# Mutating a minibinder against a viral type-4 uracil-DNA glycosylase

The target was a type-4 uracil-DNA glycosylase from a viral metagenome.

Target sequence: MHPKDIIDYECEDCDLHKLRTNVVWGNGNYLSKIAFIGESPGASEDEEGLAFVGDSGILLMKTFWALKRQKKEFLYLNILRCRPPKNRNPSKIEIRACDKYLRKQIQCCPNLKVLVALGRVSWTALTGSELSVIANHGKVIKNGKFKILYTYHPSFLLRNRNIEIKKDFIRDIRKAINLSRGGRI

Starting binder: MSEEESEELYLYLVDGDEDDNGGVYFNPDLPINIEDLKEYLRILSPKQREKLLKYLKENPEELEKIKSK

Here is the predicted structure of the unmutated complex.
């Protein structure tokens, strides 16, 4: 079953259905060993109906280009499938209401080994742990059959000109790719 | 390509428009076809796109590899 088929595209379990243009299931390759899990759709994603097609998606493409990888190789999901107004952070109620889809989407993907938590909202939703990303980027935990790797959300890099954070991000993504291959190149 | 080279390319791709400190680095080992190349050209800045197109003009064997995939 494809993770796009998990979704009730008429869902009204939280108030975001009143404001969305599209329910955004995710994007990319459901046979991937890696899923990149962000927070919520932005304006471009809401308009196009696909995850990570805006500026954050472009930053990921550039990261993969530098690592000799292609964006189309991987799976992309968010904690929410509906855009919060003005791209505000998800509320706890919205996260809880949408979690059933995320769990089923992850479970239906046969080859997933590594989940990359892009930012604190994603990390906390996946692990229950509240940790600063600045102090804990690159952290890996085992959660059942998955390894979960914590790193920055790409939108943070877009707003922050710190070169060391950009270097840390690409190093974390390289680490996720290595972990998906059994931890060695 | 080394980890340092990958990081330098990354910084060019994400920050290079503000400071033209070098040419566009193209990774000839990237396994792309012509449709992939079109997508990468779309996401580059105008300056980066111009430099990549110039590189491909000056290195036609690289473009032929992409076309053959």
């Amino acid at each position: 079953m494809h993770p796009k088929d998990i979704i009730d595209y008429e869902c009204e379990d939280c108030d975001l259905h009143k404001l969305r243009t599209n329910v955004v299931w995710g994007n990319g390759n459901y046979l991937s060993k890696i899923a990149f899990i962000g927070e919520s759709p932005g304006a471009s994603e809401d308009e196009e109906g696909l995850a990570f097609v805006g500026d954050s998606g472009i930053l990921l493409m550039k990261t993969f280009w530098a690592l000799k990888r292609q964006k189309k190789e991987f799976l992309y999901l968010n904690i929410l499938r509906c855009r919060p107004p003005k791209n505000r952070n998800p509320s706890k109620i919205e996260i809880r209401a949408c979690d059933k889809y995320l769990r089923k989407q992850i479970q239906c993907c046969p080859n997933l080994k590594v989940l990359v938590a892009l930012g604190r909202v994603s990390w906390t939703a996946l692990t229950g742990s509240e940790l600063s990303v600045i102090a804990n980027h690159g952290k890996v935990i085992k959660n059942g059959k998955f390894k979960i790797l914590y790193t920055y959300h790409p939108s943070f890099l877009l707003r922050n000109r710190n070169i060391e954070i950009k270097k840390d991000f690409i190093r974390d993504i390289r680490k996720a790719i290595n972990l998906s291959r059994g931890g060695r190149i | 390509m080394s980890e340092e080279e990958s990081e330098e390319l990354y910084l060019y791709l994400v920050d290079g428009d503000e400071d033209d400190n070098g040419g566009v680095y193209f990774n000839p080992d990237l396994p792309i076809n012509i449709e992939d190349l079109k997508e990468y050209l779309r996401i580059l800045s105008p300056k980066q796109r111009e430099k990549l197109l110039k590189y491909l003009k000056e290195n036609p064997e690289e473009l032929e590899k992409i076309k053959s995939k």

All structures and binding outcomes here were computed rather than measured.

## Round 1: V14→T

V14, in the binder's first helix, lay against the target's K62 and K166. The V14→T variant's predicted affinity sank below that of the starting design, which remained the reference. No reliable pose emerged. Threonine is about valine's size, so the likely cost was putting a hydroxyl against the greasy stems of the lysines.

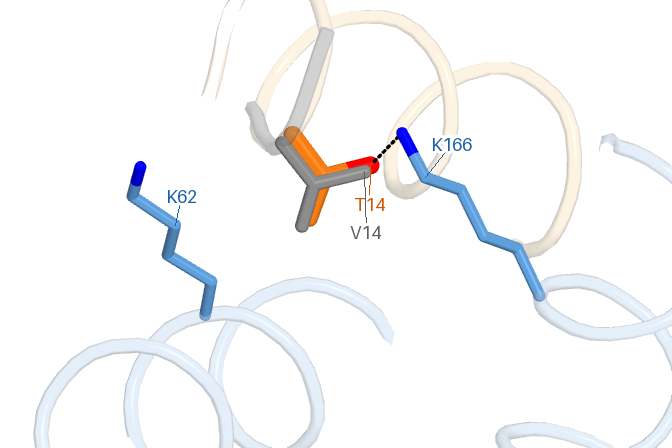
V14→T beside the target's K62 and K166, with the old side chain gray, the new one orange and target residues blue. The close-ups each come from a single predicted structure, whose polar contacts are dashed; the text goes by what most predictions agree on, which may be fewer bonds.

## Round 2: D29→A

The binder's loop residue D29 formed a salt bridge with the target's K68. The binder bearing D29→A was predicted to engage the target less tightly than the reference, and was dropped. The model could not place it with confidence. Losing the acid may have mattered, though whether through that bridge or the loop's own behavior was unclear.

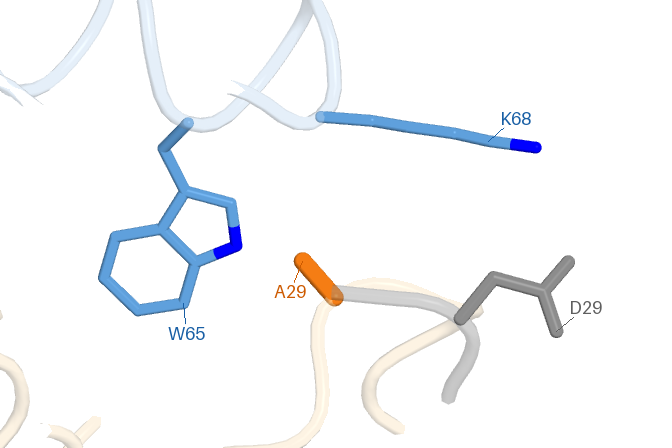
D29→A overlaid on the earlier pose, near the target's W65 and K68.

## Round 3: D29→E and P31→F

D29 changed along with its loop neighbor P31, whose backbone hydrogen-bonded to the target's Q70. With D29→E and P31→F, predicted binding improved, and this variant became the reference.

F31 packed on the target's W65, while E29 found no lasting partner, so the bridge from position 29 was dispensable here. The binder's L11 and I43 picked up K167 and W65 respectively, L30 left W65 and K68, and D36 lost its bridge to K72. An aromatic ring against tryptophan was a plausible gain, but neither mutation was tested alone.

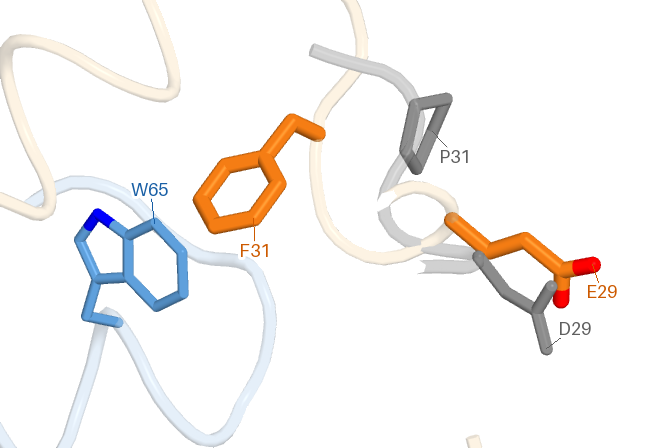
P31→F and D29→E with the target's W65, the old binder overlaid on the new pose.

## Round 4: Y10→F and I43→F

Y10, in the binder's first helix, touched the target's K62, T63, A66, K166 and I170 and hydrogen-bonded to T63. I43, in the second helix, rested on M61 and W65. Put simply, Y10→F with I43→F made the modelled binder stick more tightly, and both were kept.

F10 gave up the hydrogen bond and A66 but reached L59, L157 and F169, while F43 added I58 and K62. The binder's V14 gained L59 and D36 hydrogen-bonded to W65, although E18 lost its bridge to R161. Both rings probably suited these largely hydrophobic surroundings, but their shares could not be separated.

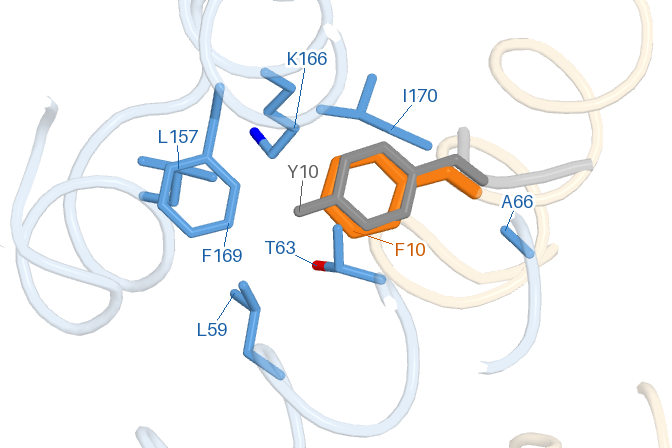
Y10→F among the target's L59, T63, A66, L157, K166, F169 and I170.

## Round 5: I32→M

The binder's loop residue I32 only grazed the target's Q70. The thing to know about I32→M is that it greatly weakened the predicted interaction, so the reference stood. There was no trustworthy pose, and so faint a contact did not explain the loss. Perhaps isoleucine's branched, hydrophobic shape helped organize the loop.

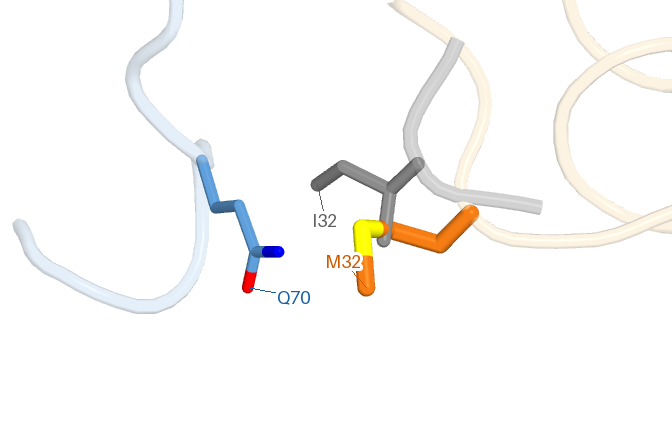
I32→M overlaid on the earlier pose, near the target's Q70.

## Round 6: L9→A

L9, in the binder's first helix, leaned on the target's W65 and A66. The computed grip of the L9→A variant tightened, making it the new reference.

A9 hardly reached W65, but the binder's L13 packed on that ring, D36 added a backbone hydrogen bond to it, and I32 met K68. F10 slipped off F169. Trimming the leucine probably let its neighbors settle around W65, and alanine is a good helix former.

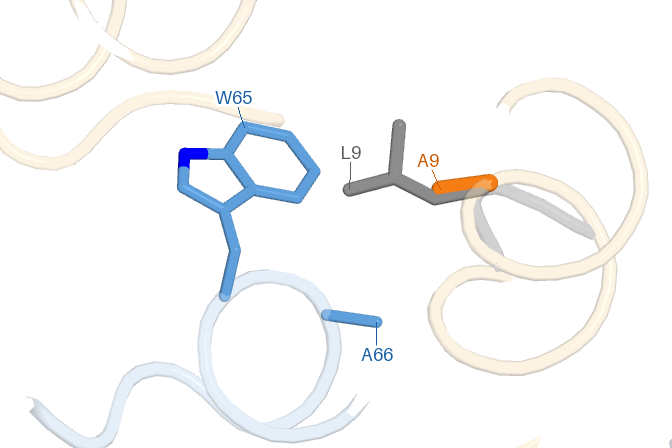
L9→A beside the target's W65 and A66.

## Round 7: A9→G and L13→M

The binder's A9 just brushed the target's W65. One turn along, L13 packed on K62 and W65 and made a backbone hydrogen bond to K62. With A9→G and L13→M, predicted affinity fell far below the reference's, and neither was retained. No dependable pose resulted. Glycine may have destabilized the helix, methionine may have fitted less snugly, or both.

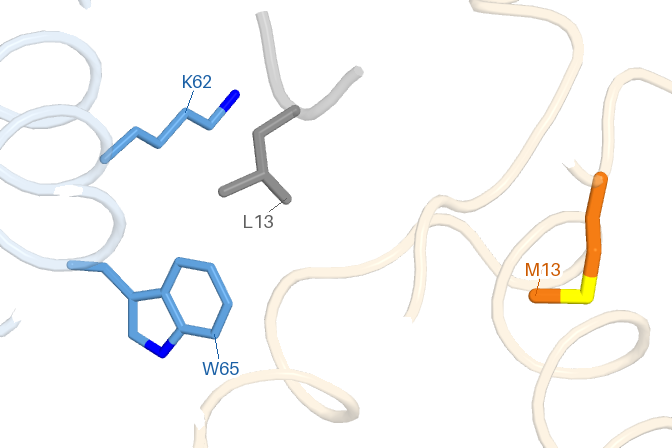
L13→M overlaid on the earlier pose, with the target's K62 and W65.

## Round 8: I32→T and K67→I

I32 now rested on the target's K68, while the binder's K67, in its fourth helix, had no persistent target contact. The binder bearing I32→T and K67→I was predicted to engage far less tightly, and was set aside.

T32 hydrogen-bonded to the target's K72, I67 stayed clear of the target, and F10 regained F169. However, the binder's D36 lost a hydrogen bond to W65 and its packing on W65 and K68. As in round 5, replacing isoleucine may have disturbed the loop, though K67→I could also have contributed.

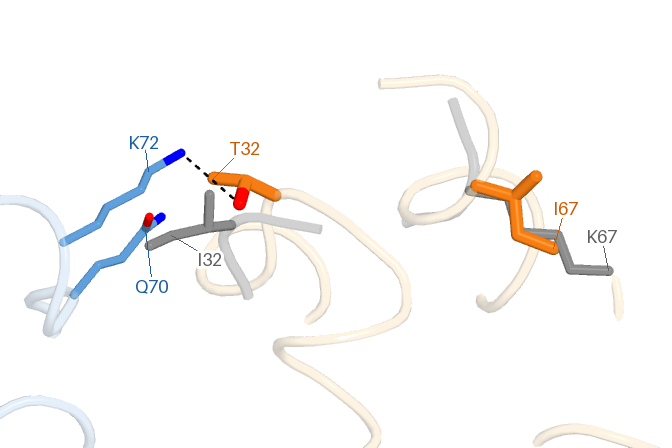
I32→T and K67→I with the target's Q70 and K72, the old binder overlaid on the new pose.

## Round 9: E7→M and L13→W

E7, in the binder's first helix, lay against the target's R171 and formed a salt bridge with it, while L13 sat on K62 and W65. With E7→M and L13→W, modelled binding weakened sharply, leaving the reference unchanged. The pose was uncertain. Methionine could not supply the charge pair, and tryptophan probably crowded leucine's space, so either could have been responsible.

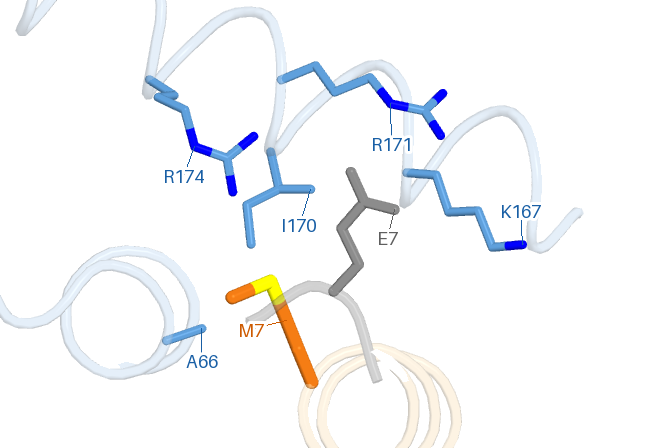
E7→M near the target's A66, K167, I170, R171 and R174.

## Round 10: D15→N and K67→I

D15, in the binder's first helix, packed and paired its charge with the target's K166; the binder's K67 made no stable contact. D15→N with K67→I made the binder stick much less tightly in the prediction, and both were discarded. No convincing complex emerged. Neutralizing K166's partner was a plausible cause, but K67→I had also appeared in round 8 and could not be cleared.

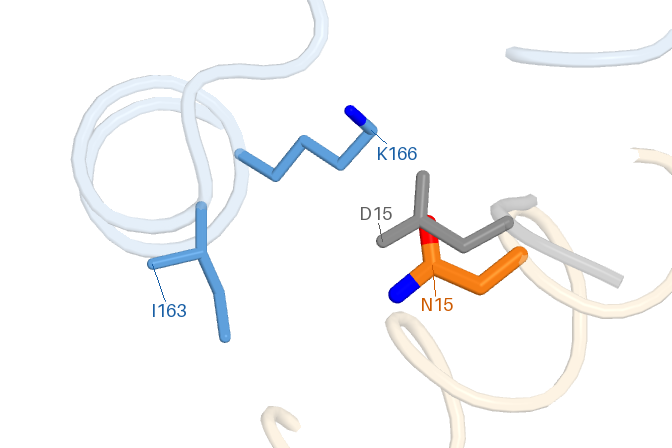
D15→N beside the target's I163 and K166.

## Round 11: S6→W

S6, early in the binder's first helix, hydrogen-bonded to the backbone of the target's A66. S6→W greatly weakened the predicted interaction and was not kept.

W6 spread over the target's L67, I170, R171 and R174, and the binder's E3 gained a bridge to R171, but the bond to A66 was gone. The extra contact evidently did not compensate; a small hydroxyl probably let this helix sit closer.

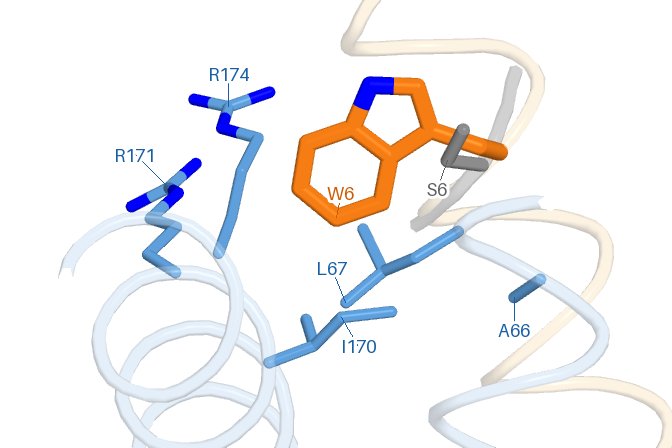
S6→W among the target's A66, L67, I170, R171 and R174.

## Round 12: E7→K and L13→M

The binder's E7 again started out bridged to the target's R171, with L13 against K62 and W65. The predicted grip of the variant carrying E7→K and L13→M loosened greatly, so the reference held. It had no credible pose. Lysine facing arginine would turn attraction into repulsion, but L13→M, shared with round 7, was equally suspect.

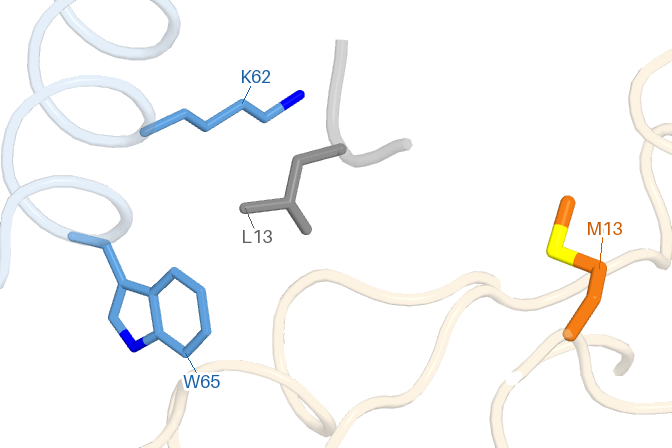
L13→M superposed on the earlier pose, beside the target's K62 and W65.

## Round 13: Y40→M and F43→L

In the binder's second helix, Y40 packed on the target's W65, and F43 covered I58, M61, K62 and W65. With Y40→M and F43→L, computed affinity dropped far below the reference's, and the pair was abandoned. The model found no firm placement. Both replacements were hydrophobic, suggesting that the breadth of one or both rings mattered.

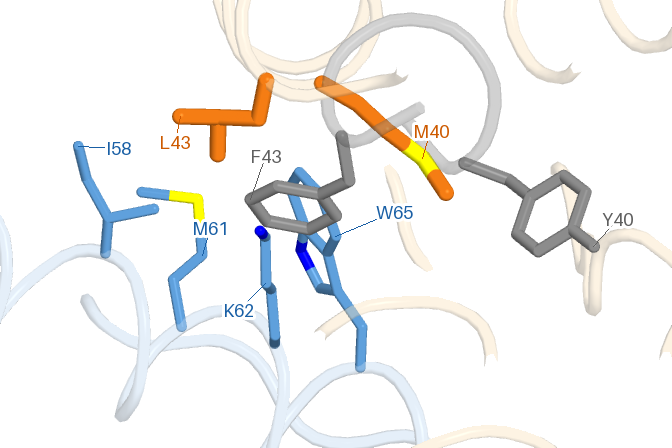
F43→L and Y40→M with the target's I58, M61, K62 and W65.

## Round 14: E8→K and E18→K

Neither E8 nor E18, both in the binder's first helix, held a consistent target contact by this stage. The binder bearing E8→K and E18→K was predicted to engage more tightly, and became the reference.

K8 made no regular contact, while K18 packed on the target's R161, bringing like charges together. These contacts did not explain the gain. Easing the charge on a very acidic helix might have helped, but neither mutation was isolated.

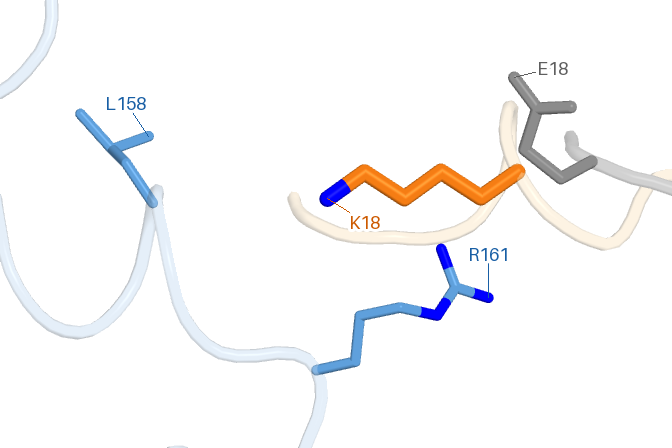
E18→K near the target's L158 and R161.

## Round 15: L13→D and F43→T

The binder's L13 and F43 both packed on the target's K62 and W65, with F43 extending to I58 and M61. With L13→D and F43→T, predicted binding weakened drastically, and the reference stayed. No pose could be trusted. A charge and a small polar side chain probably left this hydrophobic surface poorly covered.

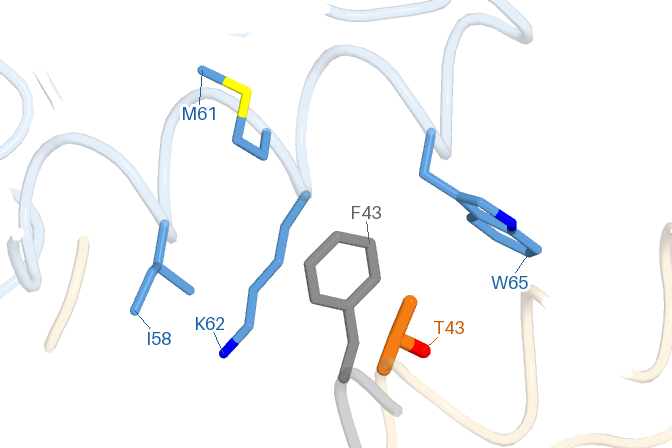
F43→T overlaid on the earlier pose, with the target's I58, M61, K62 and W65.

## What the target wants

The best design came from round 14 and carried E8→K, L9→A, Y10→F, E18→K, D29→E, P31→F and I43→F. Its interface was modelled with confidence, and its predicted binding was far better than the starting design's.

Final binder: MSEEESEKAFLYLVDGDKDDNGGVYFNPELFINIEDLKEYLRFLSPKQREKLLKYLKENPEELEKIKSK

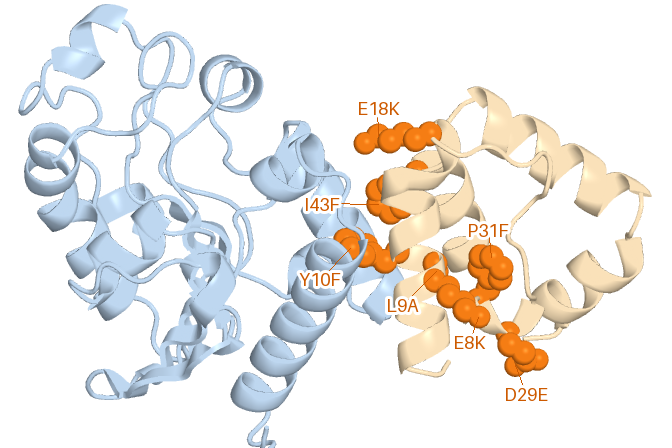
The final complex, with the target pale blue, the binder pale orange and side chains that differ from the start as orange spheres.

The predictions favored hydrophobic packing in two areas. The binder's F10 sat among the target's L59, L157, F169 and I170, with V14 alongside. Around the target's W65 gathered the binder's L13, F31, Y40 and F43, supported by hydrogen bonds from D36. Small side chains suited binder positions 6 and 9, serine and alanine respectively, and isoleucine suited position 32. The favored designs also kept the acids E3, E7, D15 and D36, opposite the target's R174, R171, K166 and K68.

The predictions argued against bulk at binder position 6, a polar residue at 14, alanine at 29 and methionine at 32. Less certainly, because these mutations came in pairs, they argued against glycine at 9, replacing L13, removing the acids at 7 or 15, and giving up the rings at 40 and 43.